The binder covers a surface of a PqqD family protein from Lysobacter daejeonensis where a set of strands meets a helix. The strands offer exposed backbone and a mix of polar and aromatic side chains, and the helix adds leucines and a glutamine.

The target sequence is: MASNAHLSPDVRMQVTGTESVLLDLRSERYFGLNAVGTRVWQLLTANPSLQAAHQAVLQEYEVGADQLAQDMLTLVAQLAEAGLLTLDA

The starting binder, a nanobody, is: EVQLVESGGGLVQPGGSLRLSCAASGRTSRIFLMGWFRQAPGKGRELVASIGRRGGSTYYPDSVEGRFTISRDNAKRMVYLQMNSLRAEDTAVYYCAAIRTRKGFFFEPYWGQGTQVTVSS

The predicted pose of the binder on its target:
Amino acid sequence: MASNAHLSPDVRMQVTGTESVLLDLRSERYFGLNAVGTRVWQLLTANPSLQAAHQAVLQEYEVGADQLAQDMLTLVAQLAEAGLLTLDA
Amino acid sequence: EVQLVESGGGLVQPGGSLRLSCAASGRTSRIFLMGWFRQAPGKGRELVASIGRRGGSTYYPDSVEGRFTISRDNAKRMVYLQMNSLRAEDTAVYYCAAIRTRKGFFFEPYWGQGTQVTVSS
Repeated sequence: MASNAHLSPDVRMQVTGTESVLLDLRSERYFGLNAVGTRVWQLLTANPSLQAAHQAVLQEYEVGADQLAQDMLTLVAQLAEAGLLTLDA
Repeated sequence: EVQLVESGGGLVQPGGSLRLSCAASGRTSRIFLMGWFRQAPGKGRELVASIGRRGGSTYYPDSVEGRFTISRDNAKRMVYLQMNSLRAEDTAVYYCAAIRTRKGFFFEPYWGQGTQVTVSS
């Protein structure tokens, strides 16, 4: 969680309840995020620090810190593979 | 696999109404979002309504808010789009879409084949 994630400026989010639909304007593809994924995306919009996003979600949800860190790394890898964000080294 | 079949499209005059239906089949448990998209000739696909799993949470863009209503019947595995006060600019192919949970937080949609809506005098 020491990395920064830089969200693509070409992605638009449209929220439905606690979930969301993402549109990548470059590929014209749509994606879905569940409630936790939606919150992580919103946090990264304000602050690219994965560590800060991890801490914020821990304060907001009843989840284990290690499990959340693993799930967030998986999410970020999936988003990067889809071209929706890039990671710093 | 999730299969989605749209119906209810057709020709209607400006100011008229249509109700689109979307029947979902296959592995429909864990669908957490459903929506309607439209694509006019020469344009990209546009989200026009979405609805959460329990049906209480909805989203509409400004272009259709107040005119379109999405609803869902989970027992029948159906999603509907009520379109009122139709305008020529609503002419498009309308697609039903579903987003199903798998492992993780991030998902690609399943798409239906589309139903044509034409608003013309």

Residues are numbered sequentially along each chain, not by an antibody scheme. All structures and binding outcomes here are computed, and none has been measured.

At the start, the binder's CDR1 and CDR2 lie against the target around Q14, T16 and E19, while its framework gathers around target Y30. CDR3 follows the strand through target G32 and reaches the helix. Each candidate is made from the working design, the best so far, and compared with it.

The first candidate combines F32L in CDR1, S57T in CDR2 and P109A in CDR3. Binder F32 rests on target E19, L33 and N34, S57 on T16, and P109 on Y30. Together these mutations tend to worsen predicted binding. No reliable pose emerges, and the loss cannot be assigned to any one of them.

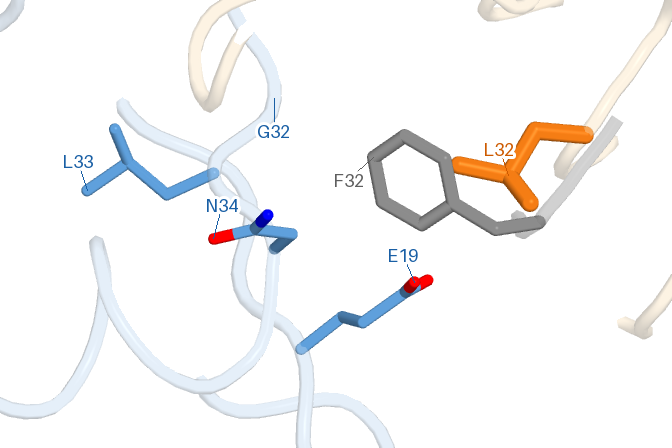
F32L beside target E19, G32, L33 and N34, with the old side chain gray, the new one orange and target residues blue. Throughout, dashed lines are the polar contacts of just the one model drawn; the text goes by what most predictions agree on, which may be fewer bonds.

S50D changes a CDR2 serine that hydrogen-bonds to target T16. Predicted binding strength is lower than for the working design. The pose is uncertain, but a carboxylate probably substitutes poorly for a small, neutral hydroxyl here.

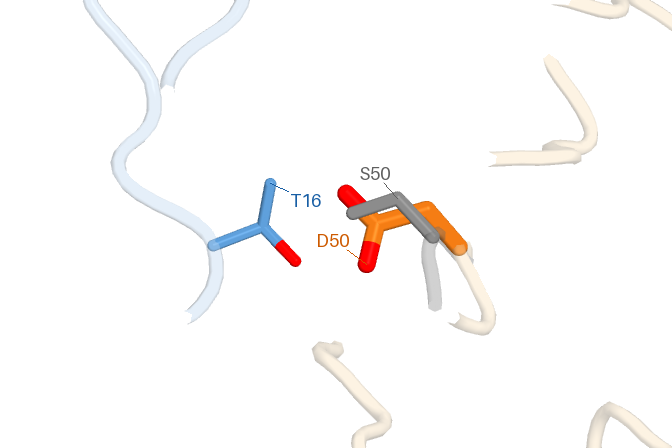
S50D beside target T16.

Y59V replaces the CDR2 tyrosine lying against target Q14. Carrying it, the modelled complex appears less stable and has no well-defined arrangement. Valine may be too short to reach the glutamine.

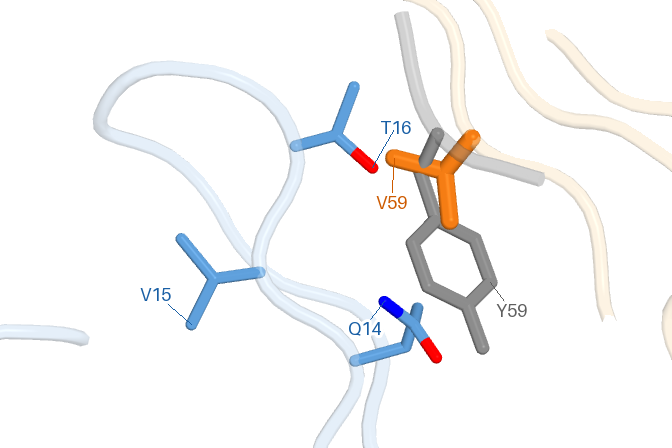
Y59V with target Q14, V15 and T16.

I99D alters a CDR3 isoleucine that sits over target G32. It is expected to weaken binding greatly. There is no dependable pose to inspect, though burying a charge against the strand would plausibly be costly.

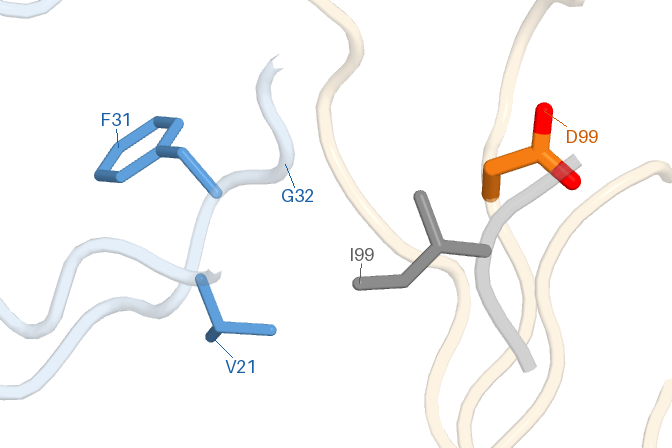
I99D with target V21, F31 and G32.

G52R changes a CDR2 glycine that only grazes target T16. Of the two, the working design is the better predicted binder. The variant cannot be placed with confidence, and perhaps there is too little room for arginine.

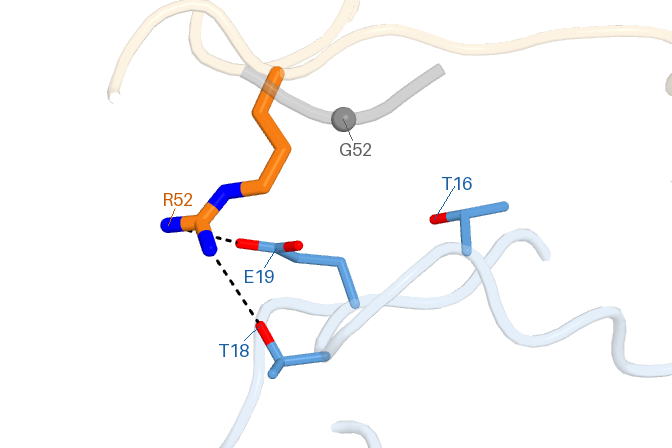
G52R with target T16, T18 and E19.

The next candidate joins L33Q, F105I and F106V. Binder L33 touches target T16 and E19. In CDR3, F105 contacts target N34, V36, G37, D71 and L75, with a main-chain hydrogen bond to N34, and F106 lies among target F31, L33, Q78, L79, A82 and L84. This combination tends to worsen computed binding. The pose is unresolved and the effects are inseparable, so the starting sequence remains the working design.

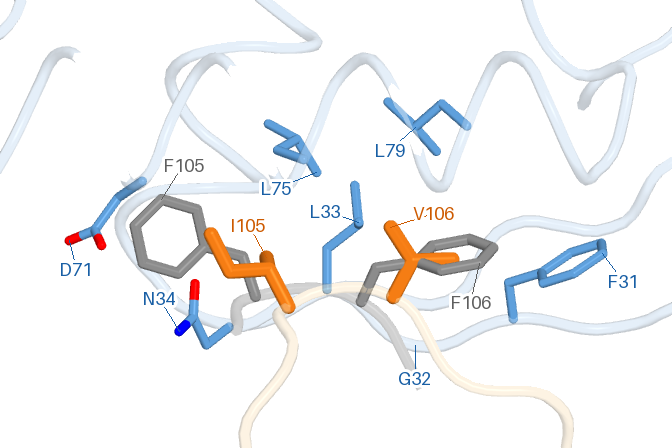
F105I and F106V with target F31, G32, L33, N34, D71, L75 and L79.

F107N replaces a CDR3 residue whose backbone pairs with that of target G32 and whose ring leans on N34. Predicted binding strength is about level with the working design, which is kept. Asparagine preserves the backbone bond but loses the N34 contact, while binder Y59 picks up target T16. The ring seems dispensable in this setting.

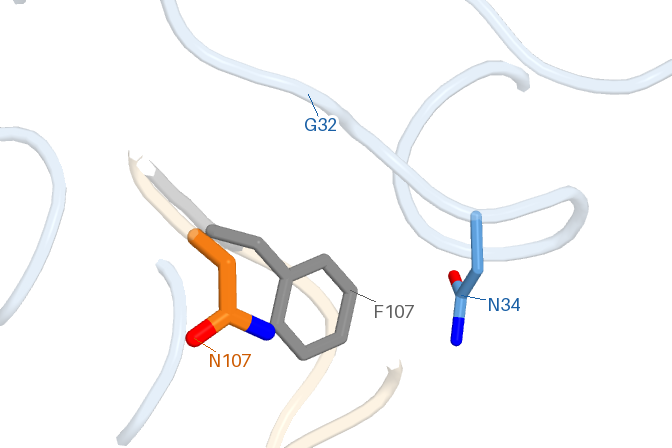
F107N beside target G32 and N34.

F106L changes the phenylalanine in the largely hydrophobic patch between target F31 and the helix. With it, the modelled complex appears more stable, and it becomes the working design. Leucine keeps the old partners except A82 and adds a backbone hydrogen bond with target Q78. Binder F105 shifts too, giving up V36, G37 and its bond to N34 for contact with T74 and its own backbone bond with Q78. The smaller side chain probably lets the loop settle against the helix.

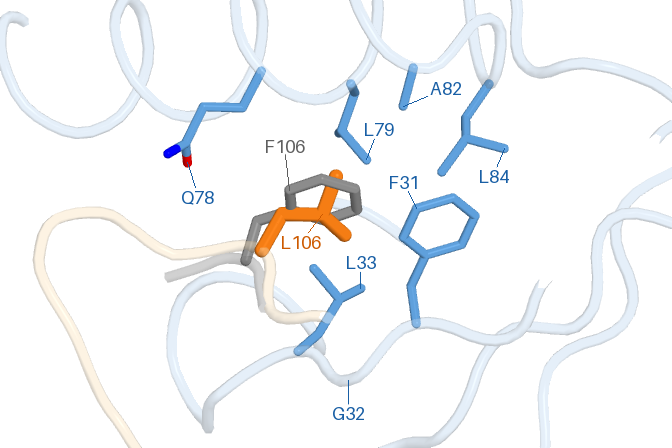
F106L among target F31, G32, L33, Q78, L79, A82 and L84.

F105G removes the neighboring ring, which now lies on target D71, T74 and L75. This is expected to improve binding greatly, and it is carried forward. Glycine retains only the backbone bond with Q78, and binder L106 loses contact with target L33. Lost contacts do not explain a gain, but glycine may relieve crowding or allow a more comfortable turn.

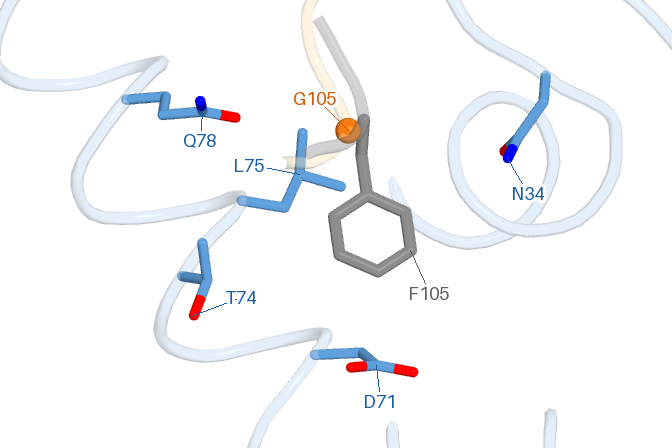
F105G with target N34, D71, T74, L75 and Q78.

F107L puts leucine at the position that pairs with target G32 and touches N34. Between this variant and the working design, the prediction favors the working design by a wide margin. The G32 bond survives, but the side chain moves from N34 onto G32, and binder G105 loses its bond with Q78. Since asparagine was tolerated earlier, the trouble may be leucine's particular shape or a greater sensitivity of the remodelled loop.

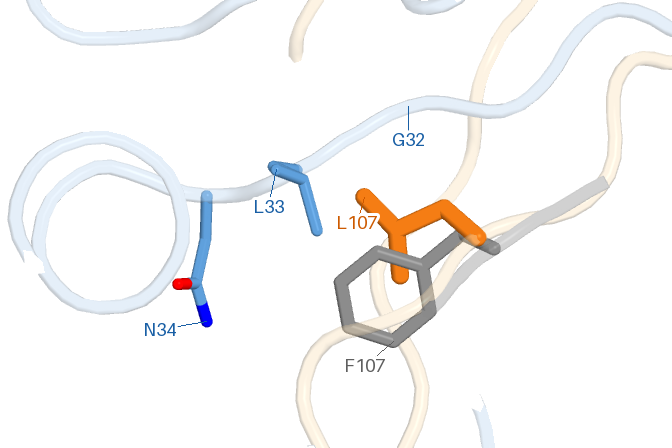
F107L with target G32, L33 and N34.

Now consider F107L together with R102A and K103G, also in CDR3. Binder R102 has no persistent target contact, and K103 only brushes target Q78. The set tends to worsen predicted binding sharply. Neither A102 nor G103 engages the target, L107 keeps just the G32 backbone bond, and binder L33 leaves target E19 and S20. F107L, damaging on its own, could account for the result.

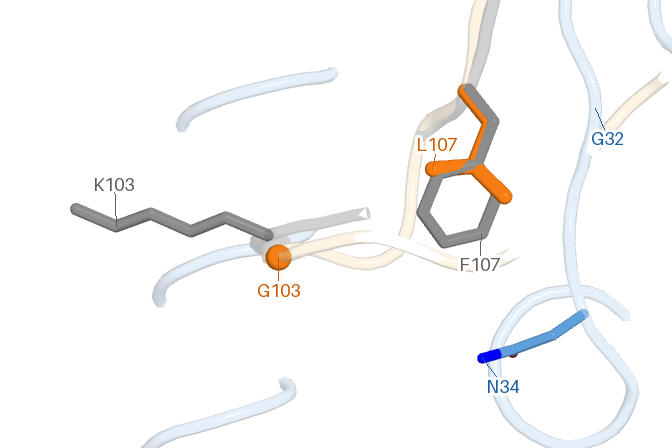
F107L and K103G with target G32 and N34.

Another candidate combines S29D in CDR1 with I99F and R102A. Binder S29 and R102 make no steady contact, and I99 touches only target G32. Predicted binding strength is higher, and all three mutations enter the working design. D29 and A102 stay clear of the target, whereas F99 spreads across target V21, F31 and G32. Binder F32 trades N34 for G32, and binder L33 lets go of E19 and S20. The broader hydrophobic contact is an appealing explanation, though this candidate cannot separate the contributions.

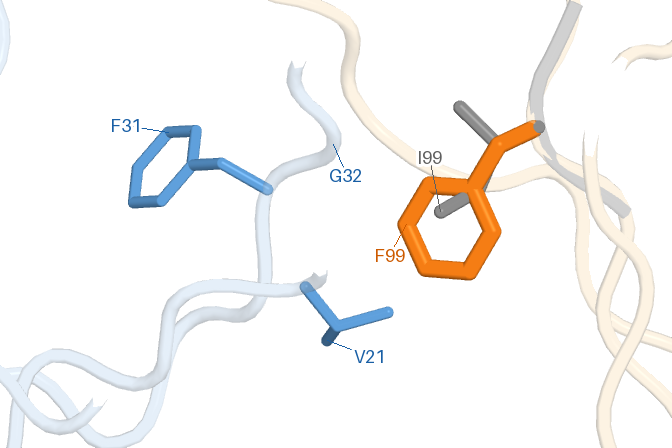
I99F with target V21, F31 and G32.

F32H changes the CDR1 ring that now covers target E19, G32 and L33. Carrying it, the complex appears less stable in the model. Histidine hydrogen-bonds to E19 but leaves the other two. Elsewhere on the binder, L33 regains target E19 and S20 and K103 gains a backbone bond with Q78, while L106 loses L84. The new polar bonds apparently do not repay the lost packing.

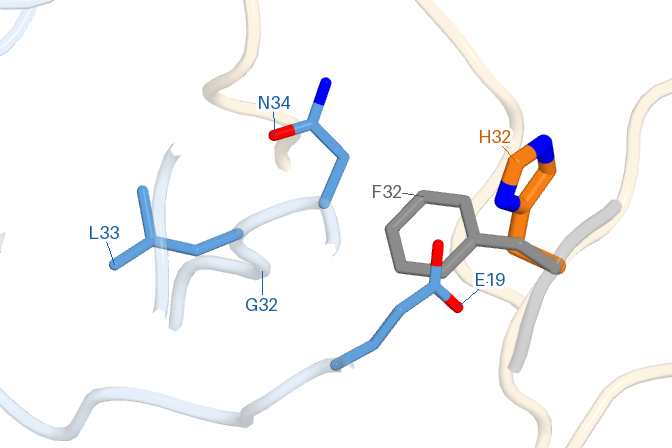
F32H with target E19, G32, L33 and N34.

L106F restores the original residue where leucine contacts target F31, Q78, L79 and L84. It is expected to weaken binding greatly. The ring reaches further, adding target L33, L75 and A82, yet the backbone bonds with Q78 vanish at both binder 105 and 106. As in the earlier comparison of these residues, the ring seems to keep the loop from seating against the helix.

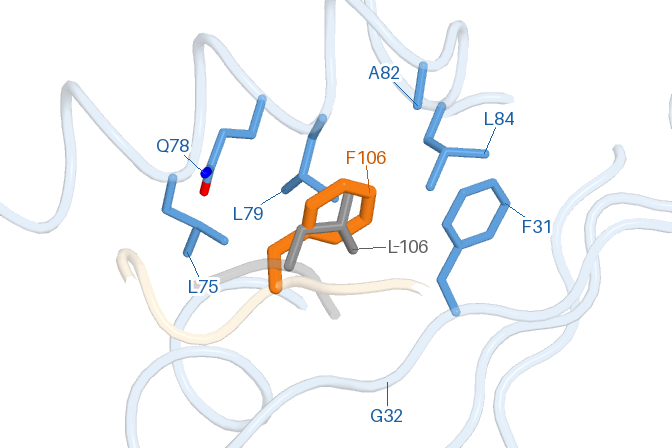
L106F among target F31, G32, L75, Q78, L79, A82 and L84.

F32I puts a branched side chain in place of the ring on target E19, G32 and L33. Of the pair, the working design is predicted to bind better. Isoleucine keeps E19 but swaps the others for N34, and CDR3 adjusts, with new backbone bonds from binder K103 to target Q78 and from G105 to N34. Taken with histidine, this suggests that the site suits a side chain that is both flat and nonpolar.

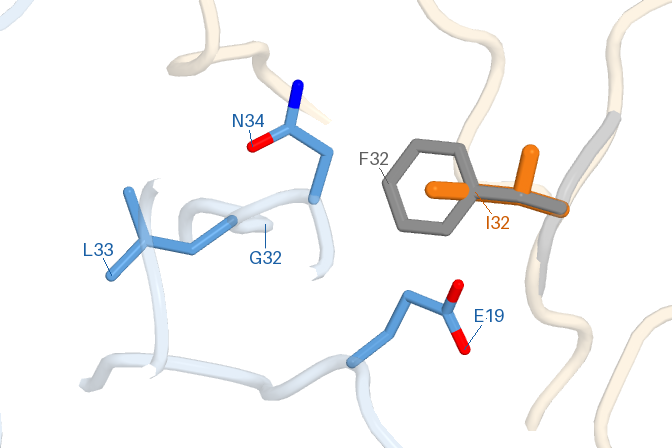
F32I with target E19, G32, L33 and N34.

Consider F99L, at the ring spanning target V21, F31 and G32. It tends to worsen computed binding a great deal. Leucine reaches only G32, as the original isoleucine did, and binder F32 loses its own contact with G32. This single mutation supports the idea that the ring at 99 matters, probably by filling space that aliphatic side chains leave open.

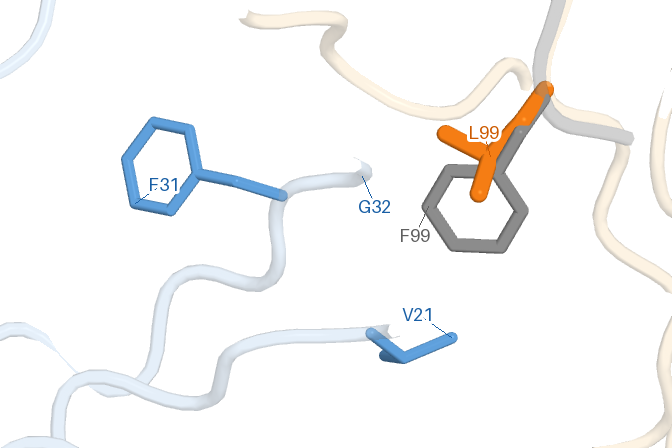
F99L with target V21, F31 and G32.

L106Y places tyrosine where leucine nestles against target F31, Q78, L79 and L84. Predicted binding strength is far lower than for the working design. Tyrosine all but leaves the patch, merely skimming Q78. It likely adds the cost of burying a hydroxyl to the bulk already disfavored with phenylalanine.

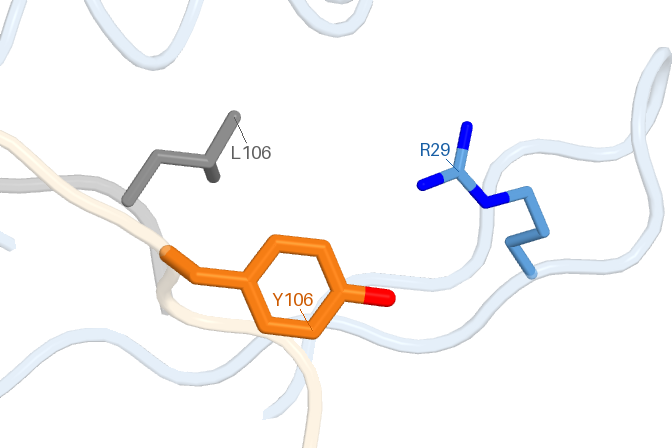
L106Y with target R29, the old binder superimposed on the new pose.

L33N changes the binder's CDR1 leucine that rests on target T16. With it, the modelled complex appears much less stable. Asparagine has only glancing contact with target T16, E19 and S20, and binder S50 stops packing against T16. CDR3 gains contacts around target G32, L33 and N34, apparently without compensating. Leucine probably provides a nonpolar cover for the threonine that the amide cannot.

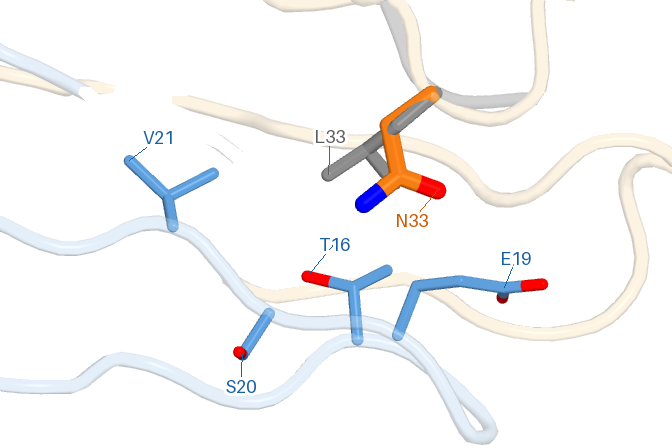
L33N with target T16, E19, S20 and V21.

The best design overall carries S29D, I99F, R102A, F105G and F106L. It is predicted to bind far better than the start, with a confidently modelled interface.

Its sequence is: EVQLVESGGGLVQPGGSLRLSCAASGRTDRIFLMGWFRQAPGKGRELVASIGRRGGSTYYPDSVEGRFTISRDNAKRMVYLQMNSLRAEDTAVYYCAAFRTAKGGLFEPYWGQGTQVTVSS

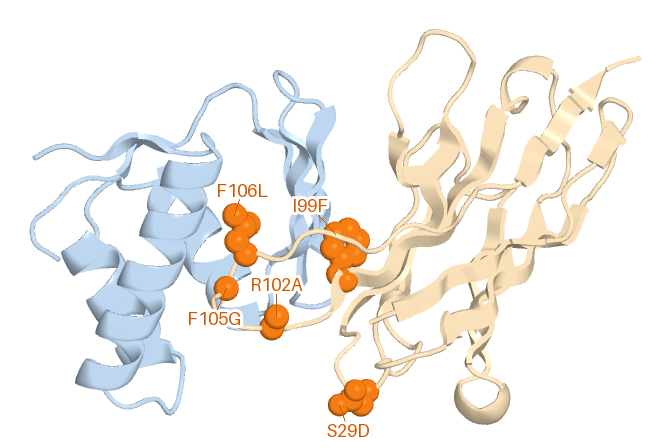
The whole final complex, with the target pale blue, the binder pale orange and side chains that differ from the start as orange spheres.

Against this target, the predictions favor a CDR3 that fits closely along both strand and helix. That means phenylalanine at binder 99 over target V21, F31 and G32, glycine at 105, and leucine at 106 among F31, L79 and L84, with 105 and 106 making backbone bonds with Q78. Binder 107 pairs with the backbone of target G32, and phenylalanine is the best-supported choice there, since asparagine was tolerated only in the starting loop.

Around that core, they favor keeping binder F32 over target E19, G32 and L33, binder L33 and S50 at target T16, Y59 at Q14, and glycine at 52. The salt bridge from binder E108 to target R29 persists in the final design, as do the contacts of binder F37, R45, P109 and W111 with target Y30, though none was tested alone.

The predictions disfavor aspartate at binder 50 or 99, leucine at 99 or 107, aromatic rings at 106, histidine or isoleucine at 32, and asparagine at 33. Extra contacts are an unreliable guide on this surface, where a ring is preferred over the strands but smaller residues are preferred beside the helix.